Researcher: The target is a bacterial GTP-binding protein: MQIDHHDLAHEFPEHKDRIHTLKMENKHFANLFNKYHTINNEIEQAEKNDLPISDEHAETLKKQRLELKDQLYAMLIS

The starting design is a 71-residue minibinder: ELSEEELKKKLKAELEEAVKGKPEKSKKIAVLYFIVKNSGVDPSVMREVIKEYGGLLSEEFLEYFLIEPNQ

In silico complex, binder last:
């Protein structure tokens, strides 16, 4: 059973160690990381299983995923 | 504008409509959509509104996404 933590680390491989450190030491970062991971897993599962979801639902979740990703990145480079 | 009780009643009705008629697998996505759409709602209110759908969402998700459990 693999936890899908690698998506963020694949997006930002140069920050892999900092991602690990912030997740352990910063509750705000950990919260954002978990929200990103949860929402991404749900989007990927729906796509993998061809679940019938409305375009509105899919668009809303993907926008939120992108917003979370941007917030996480801003913390990684600050 | 609305009292907390009126807000909860409104949100519960909206959530019921959002999941109504959907396959069980799609209900999880609908609840997640509802949470994201209503991200401005007080987390304690939102936790109570989605409580009956907790079986669709993991305890880990609820703890990290919305609010910490009361202990």

Where do they meet?

Modeller: On a mostly helical surface. Binder helix 2 lies against the target's Ile39, Glu42, Ala46, the loop around Leu51, and a helical stretch from Glu56 to Gln64. Binder helix 4 covers target Asn34, Lys35 and Thr38. Every structure and binding outcome here is predicted, and none is measured.

Researcher: What happens with Ala30Glu + Tyr64Leu + Phe65Ile?

Modeller: Predicted affinity falls sharply. In the starting design, our incumbent, Ala30 in helix 2 grazes target His57, while Tyr64 and Phe65 in helix 4 rest on target Asn34 and Lys35. The mutant has no reliable bound structure, and the blame cannot be divided among its mutations.

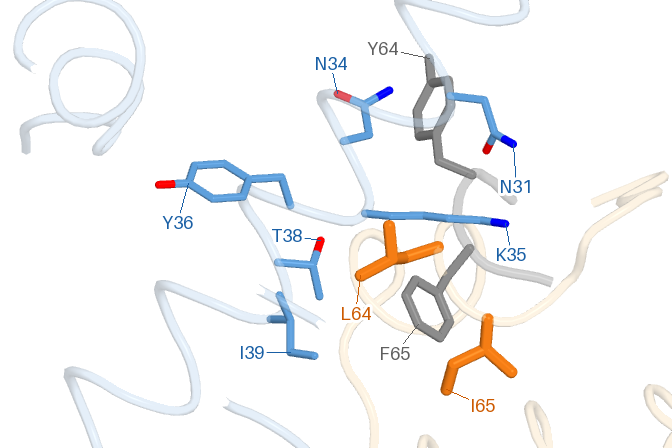
Tyr64Leu + Phe65Ile overlaid on the incumbent's pose, with old side chains gray, new ones orange, and target residues including Asn34 and Lys35 blue. Throughout, dashed lines are the polar contacts of just the one model drawn; the text goes by what most predictions agree on, which may be fewer bonds.

Researcher: And Ile29Ser, in helix 2?

Modeller: It is computed to be strongly unfavorable. Ile29 nestles among target Glu42, Ala46, Ile53 and Leu61, whereas the mutant cannot be placed with confidence. Small, polar serine probably leaves that largely hydrophobic patch unfilled.

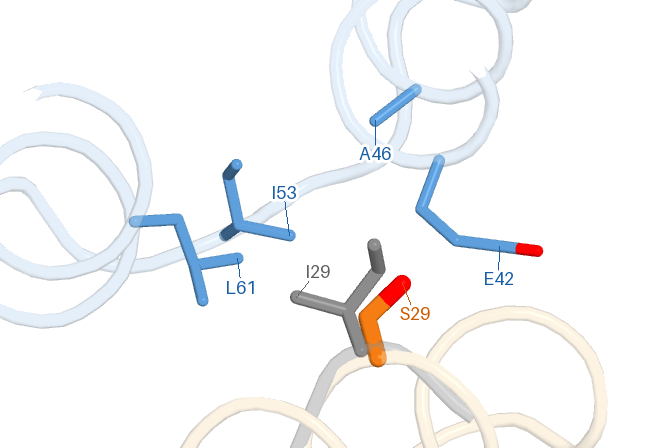
Ile29Ser overlaid on the incumbent's pose, with target Glu42, Ala46, Ile53 and Leu61.

Researcher: What about Ile29Arg?

Modeller: Predicted affinity decreases steeply, and no dependable pose emerges. Arginine has ample length but brings a charge to the same patch. Together, the two mutants suggest that this position needs nonpolar bulk.

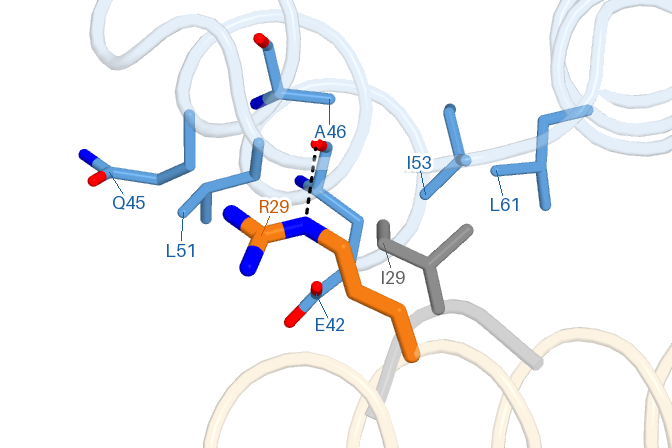
Ile29Arg amid target residues including Glu42, Ala46, Ile53 and Leu61.

Researcher: How does Ser26Lys fare, earlier in that helix?

Modeller: It is predicted to diminish binding greatly. Ser26 only brushes Leu51 and Pro52 in the target's loop. A long, charged lysine may not fit there, though the mutant's placement is too uncertain to tell.

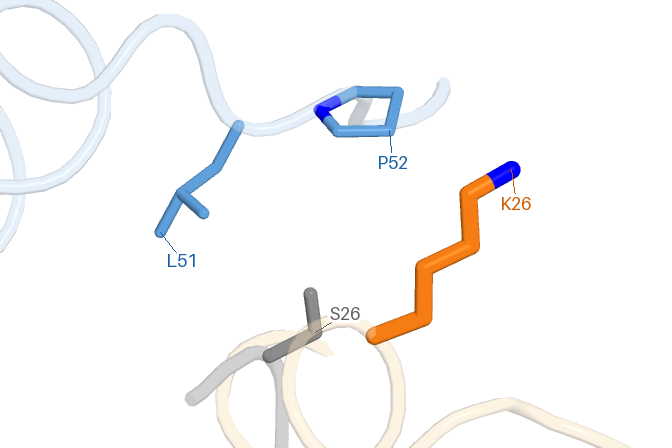
Ser26Lys beside target Leu51 and Pro52.

Researcher: What does Tyr33Asp do?

Modeller: Predicted affinity falls a long way. Tyr33, in helix 2, hydrogen-bonds to target Glu56 and lies against it, His57 and Thr60. The mutant finds no convincing pose. Aspartate lacks the ring's broad surface, and its charge may repel Glu56.

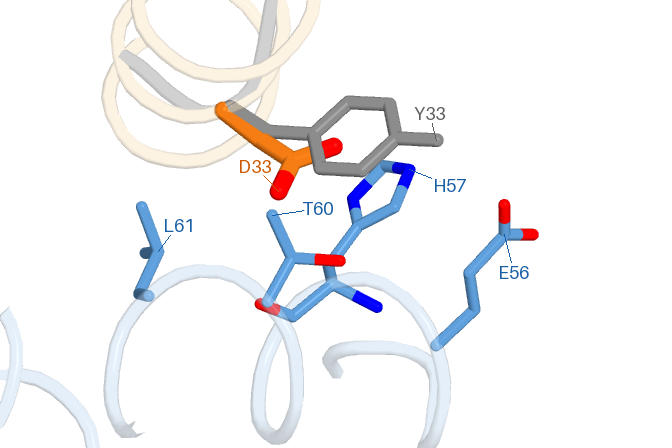
Tyr33Asp overlaid on the incumbent's pose, with target Glu56, His57, Thr60 and Leu61.

Researcher: And Ser26Gly?

Modeller: Predicted affinity decreases, though less than with lysine, and the pose is again unresolved. Glycine cannot crowd the target's loop, so bulk alone does not explain both results. Serine's hydroxyl may matter, and glycine may also loosen the helix.

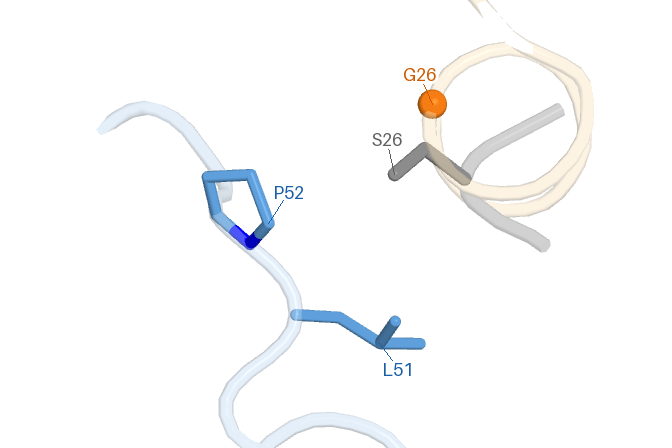
Ser26Gly beside target Leu51 and Pro52.

Researcher: What comes of Ala30His?

Modeller: The mutation is computed to be highly unfavorable. Alanine's light touch on target His57 gives way to an uncertain complex. There may be little room for a ring, but the contacts do not settle it.

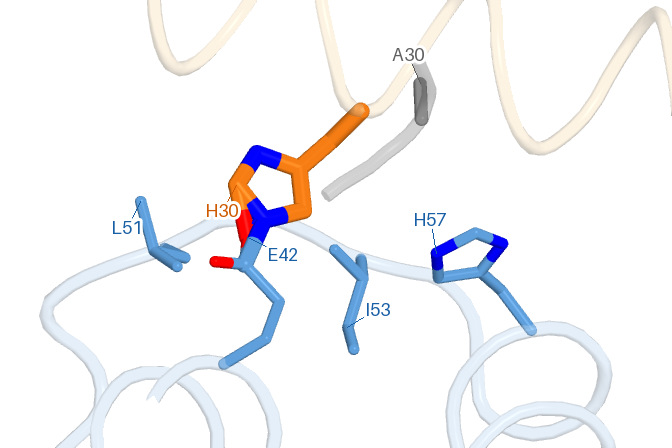
Ala30His with target Glu42, Leu51, Ile53 and His57.

Researcher: How about Ala30Gln + Leu32Val + Val36Tyr, all in helix 2?

Modeller: Together they are predicted to diminish binding severely, with no trustworthy pose. In the incumbent, Leu32 meets target Ile39, Glu42 and Leu61, and Val36 meets target Leu61 and Gln64. Shortening one side chain while enlarging two could spoil the helix's fit, but their effects are not separated here.

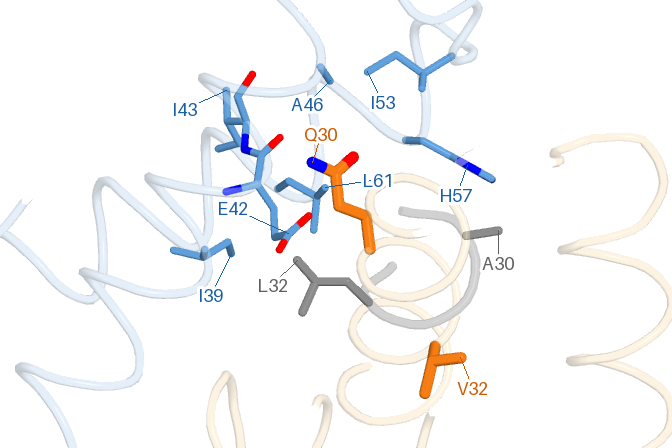
Ala30Gln + Leu32Val overlaid on the incumbent's pose, with target residues including Ile39, Glu42, His57 and Leu61.

Researcher: What about Phe61Ile, in helix 4?

Modeller: Predicted affinity rises sharply, making this mutant the incumbent. Isoleucine sits on target Thr38, as phenylalanine does, and the contact changes lie elsewhere. Binder Phe65 now also reaches target Thr38 and Ile39, and binder Ser26 hydrogen-bonds to the backbone of target Pro52, although binder Ile29 loses touch with target Glu42. The smaller hydrophobic side chain plausibly lets both helices settle more snugly.

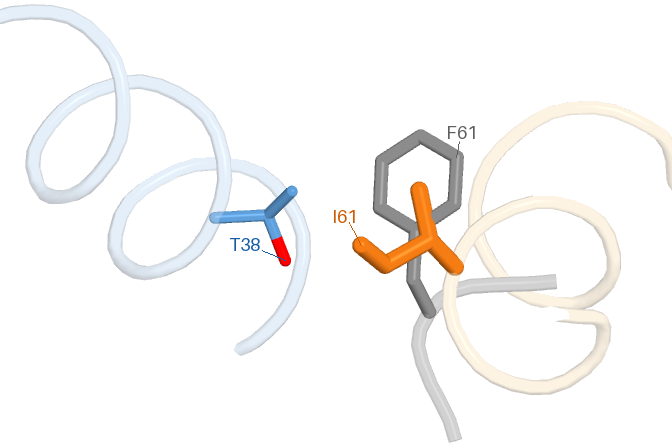
Phe61Ile beside target Thr38.

Researcher: And Leu32Val alone, on that background?

Modeller: Predicted affinity decreases greatly, and the binder has no clear placement. Valine is still hydrophobic, but probably too short to match leucine's reach toward target Ile39, Glu42 and Leu61. It also suits helices less well.

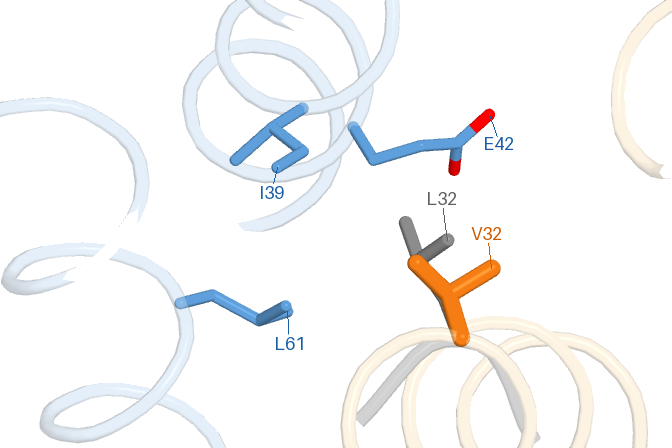
Leu32Val overlaid on the incumbent's pose, with target Ile39, Glu42 and Leu61.

Researcher: How does Lys22Val + Ser39Met + Tyr64Ile compare?

Modeller: It is predicted to boost binding, and all three mutations carry forward. In the binder's loops, Val22 only skims target His57, which Lys22 leans on, while Met39 grazes target Lys35 and Gln64 where serine has no steady contact. In helix 4, Ile64 keeps target Asn34 and adds Lys35, but lacks the hydrogen bond from Tyr64's backbone to target Asn31. Binder Ile29 also regains target Glu42, and binder Val36 picks up target Ile39. Broader packing may explain the gain, though no single mutation can take the credit.

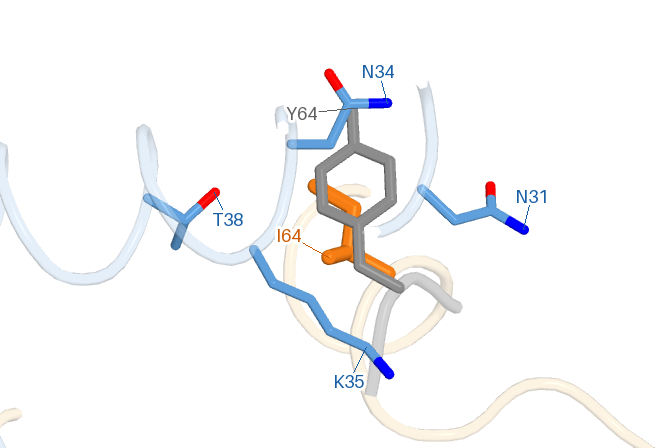
Tyr64Ile with target Asn31, Asn34, Lys35 and Thr38.

Researcher: What does Ile67Pro do, in the loop after helix 4?

Modeller: Predicted affinity increases, and this becomes the incumbent. Neither residue holds a steady contact with the target, so contacts do not explain it. Proline might stiffen the binder's tail.

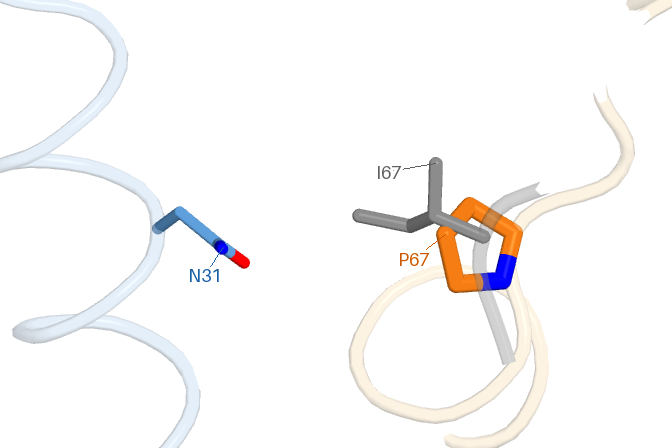
Ile67Pro with target Asn31.

Researcher: What happens with Tyr33Asp in this incumbent?

Modeller: It is computed to be strongly unfavorable here too. Asp33 touches and hydrogen-bonds to target His57 and Thr60, but loses Glu56. Binder Ala30 and Lys37 gain packing against target His57 and Thr60 respectively, while binder Ile29 slips off target Glu42. The new contacts apparently cannot replace tyrosine's.

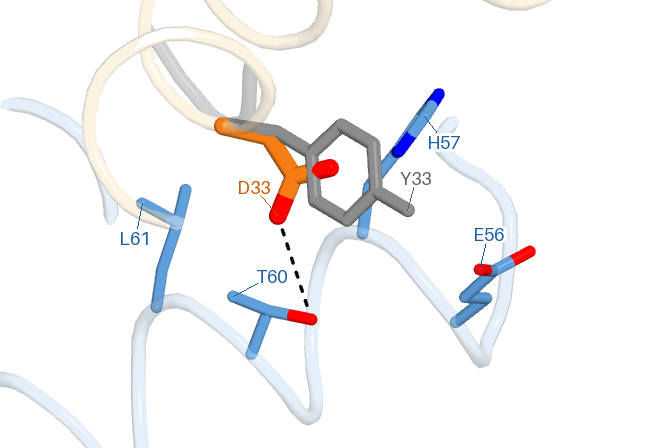
Tyr33Asp with target Glu56, His57, Thr60 and Leu61.

Researcher: And Lys25Ile, in helix 2?

Modeller: Predicted affinity is essentially unchanged, so the incumbent stays. Both side chains lie against target Leu51 and Pro52, suggesting that lysine contributes through its hydrocarbon stem more than its charge.

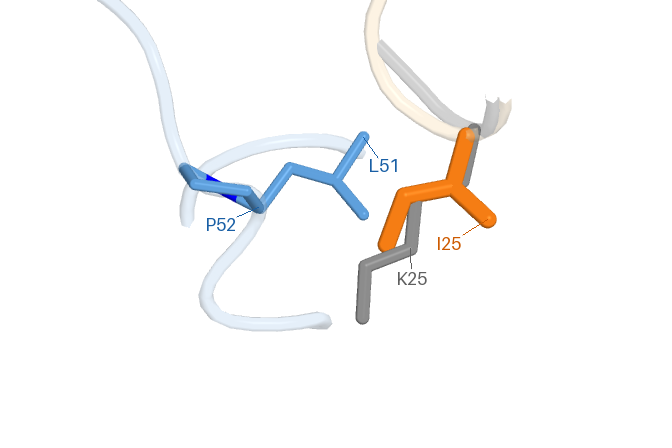
Lys25Ile beside target Leu51 and Pro52.

Researcher: How about Tyr33Asn?

Modeller: Predicted affinity falls steeply. Asn33 stays against target His57 and Thr60, hydrogen-bonding to Thr60 and the backbone of His57. It loses target Glu56, which forms a salt bridge with binder Lys37. Since asparagine is neutral, charge repulsion cannot account for both substitutions here. The missing ring and its reach to Glu56 are the likelier shared cause.

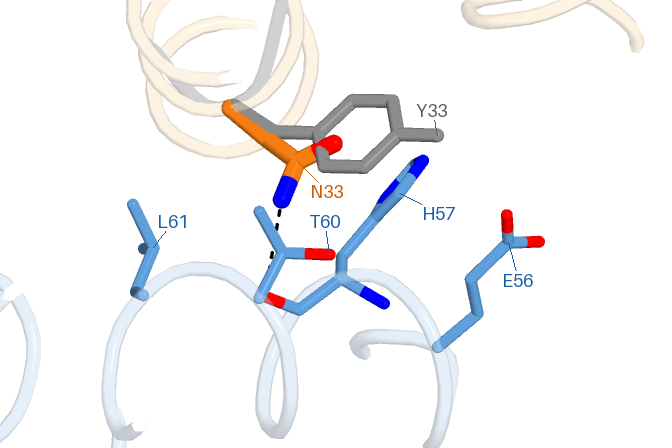
Tyr33Asn with target Glu56, His57, Thr60 and Leu61.

Researcher: What comes of Tyr33Asp + Met39Asp + Ile64Tyr?

Modeller: The combination is predicted to diminish binding heavily and yields no credible pose. Besides Tyr33, it replaces binder Met39 and Ile64, which both rest on target Lys35 in the incumbent. Tyr33Asp could explain the drop by itself, so the other two cannot be judged.

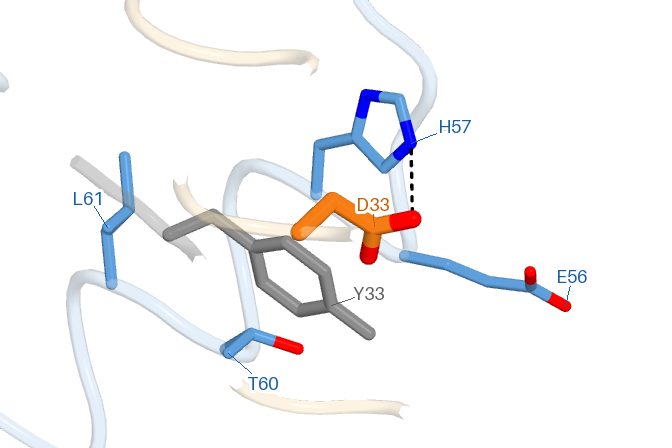
Tyr33Asp in the triple mutant, with target Glu56, His57, Thr60 and Leu61.

Researcher: Which design ranks highest overall?

Modeller: The one carrying Lys22Val + Ser39Met + Phe61Ile + Tyr64Ile + Ile67Pro, with a confidently modelled interface and predicted affinity far above the start: ELSEEELKKKLKAELEEAVKGVPEKSKKIAVLYFIVKNMGVDPSVMREVIKEYGGLLSEEILEIFLPEPNQ

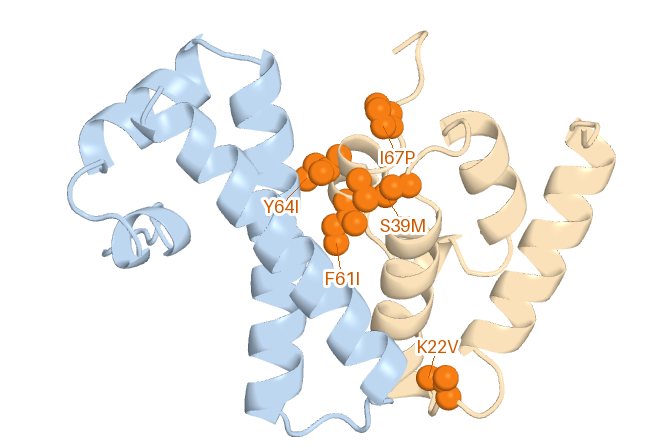
The final complex, with the target pale blue, the binder pale orange, and side chains that differ from the start as orange spheres.

Researcher: So what does this target want from a binder?

Modeller: The predictions favor a hydrophobic face on helix 2, with Ile29, Leu32 and Val36 covering the area around target Ile53 and Leu61. Alongside it, binder Tyr33 supplies a ring and a hydrogen bond to target Glu56, binder Lys28 pairs with target Glu42, and the small hydroxyl side chain of binder Ser26 bonds to the backbone of target Pro52. Binder position 25 accepts lysine or isoleucine.

On helix 4, they favor isoleucine over phenylalanine at position 61, against target Thr38, with Phe65 spanning target Lys35, Thr38 and Ile39. Binder Val22, Met39 and Ile64 are supported only as a set, and Pro67 appears to help indirectly. In the binder, they disfavor polar or charged residues at 29, shortening Leu32, small polar replacements for Tyr33, lysine or glycine at 26, and probably added bulk at 30.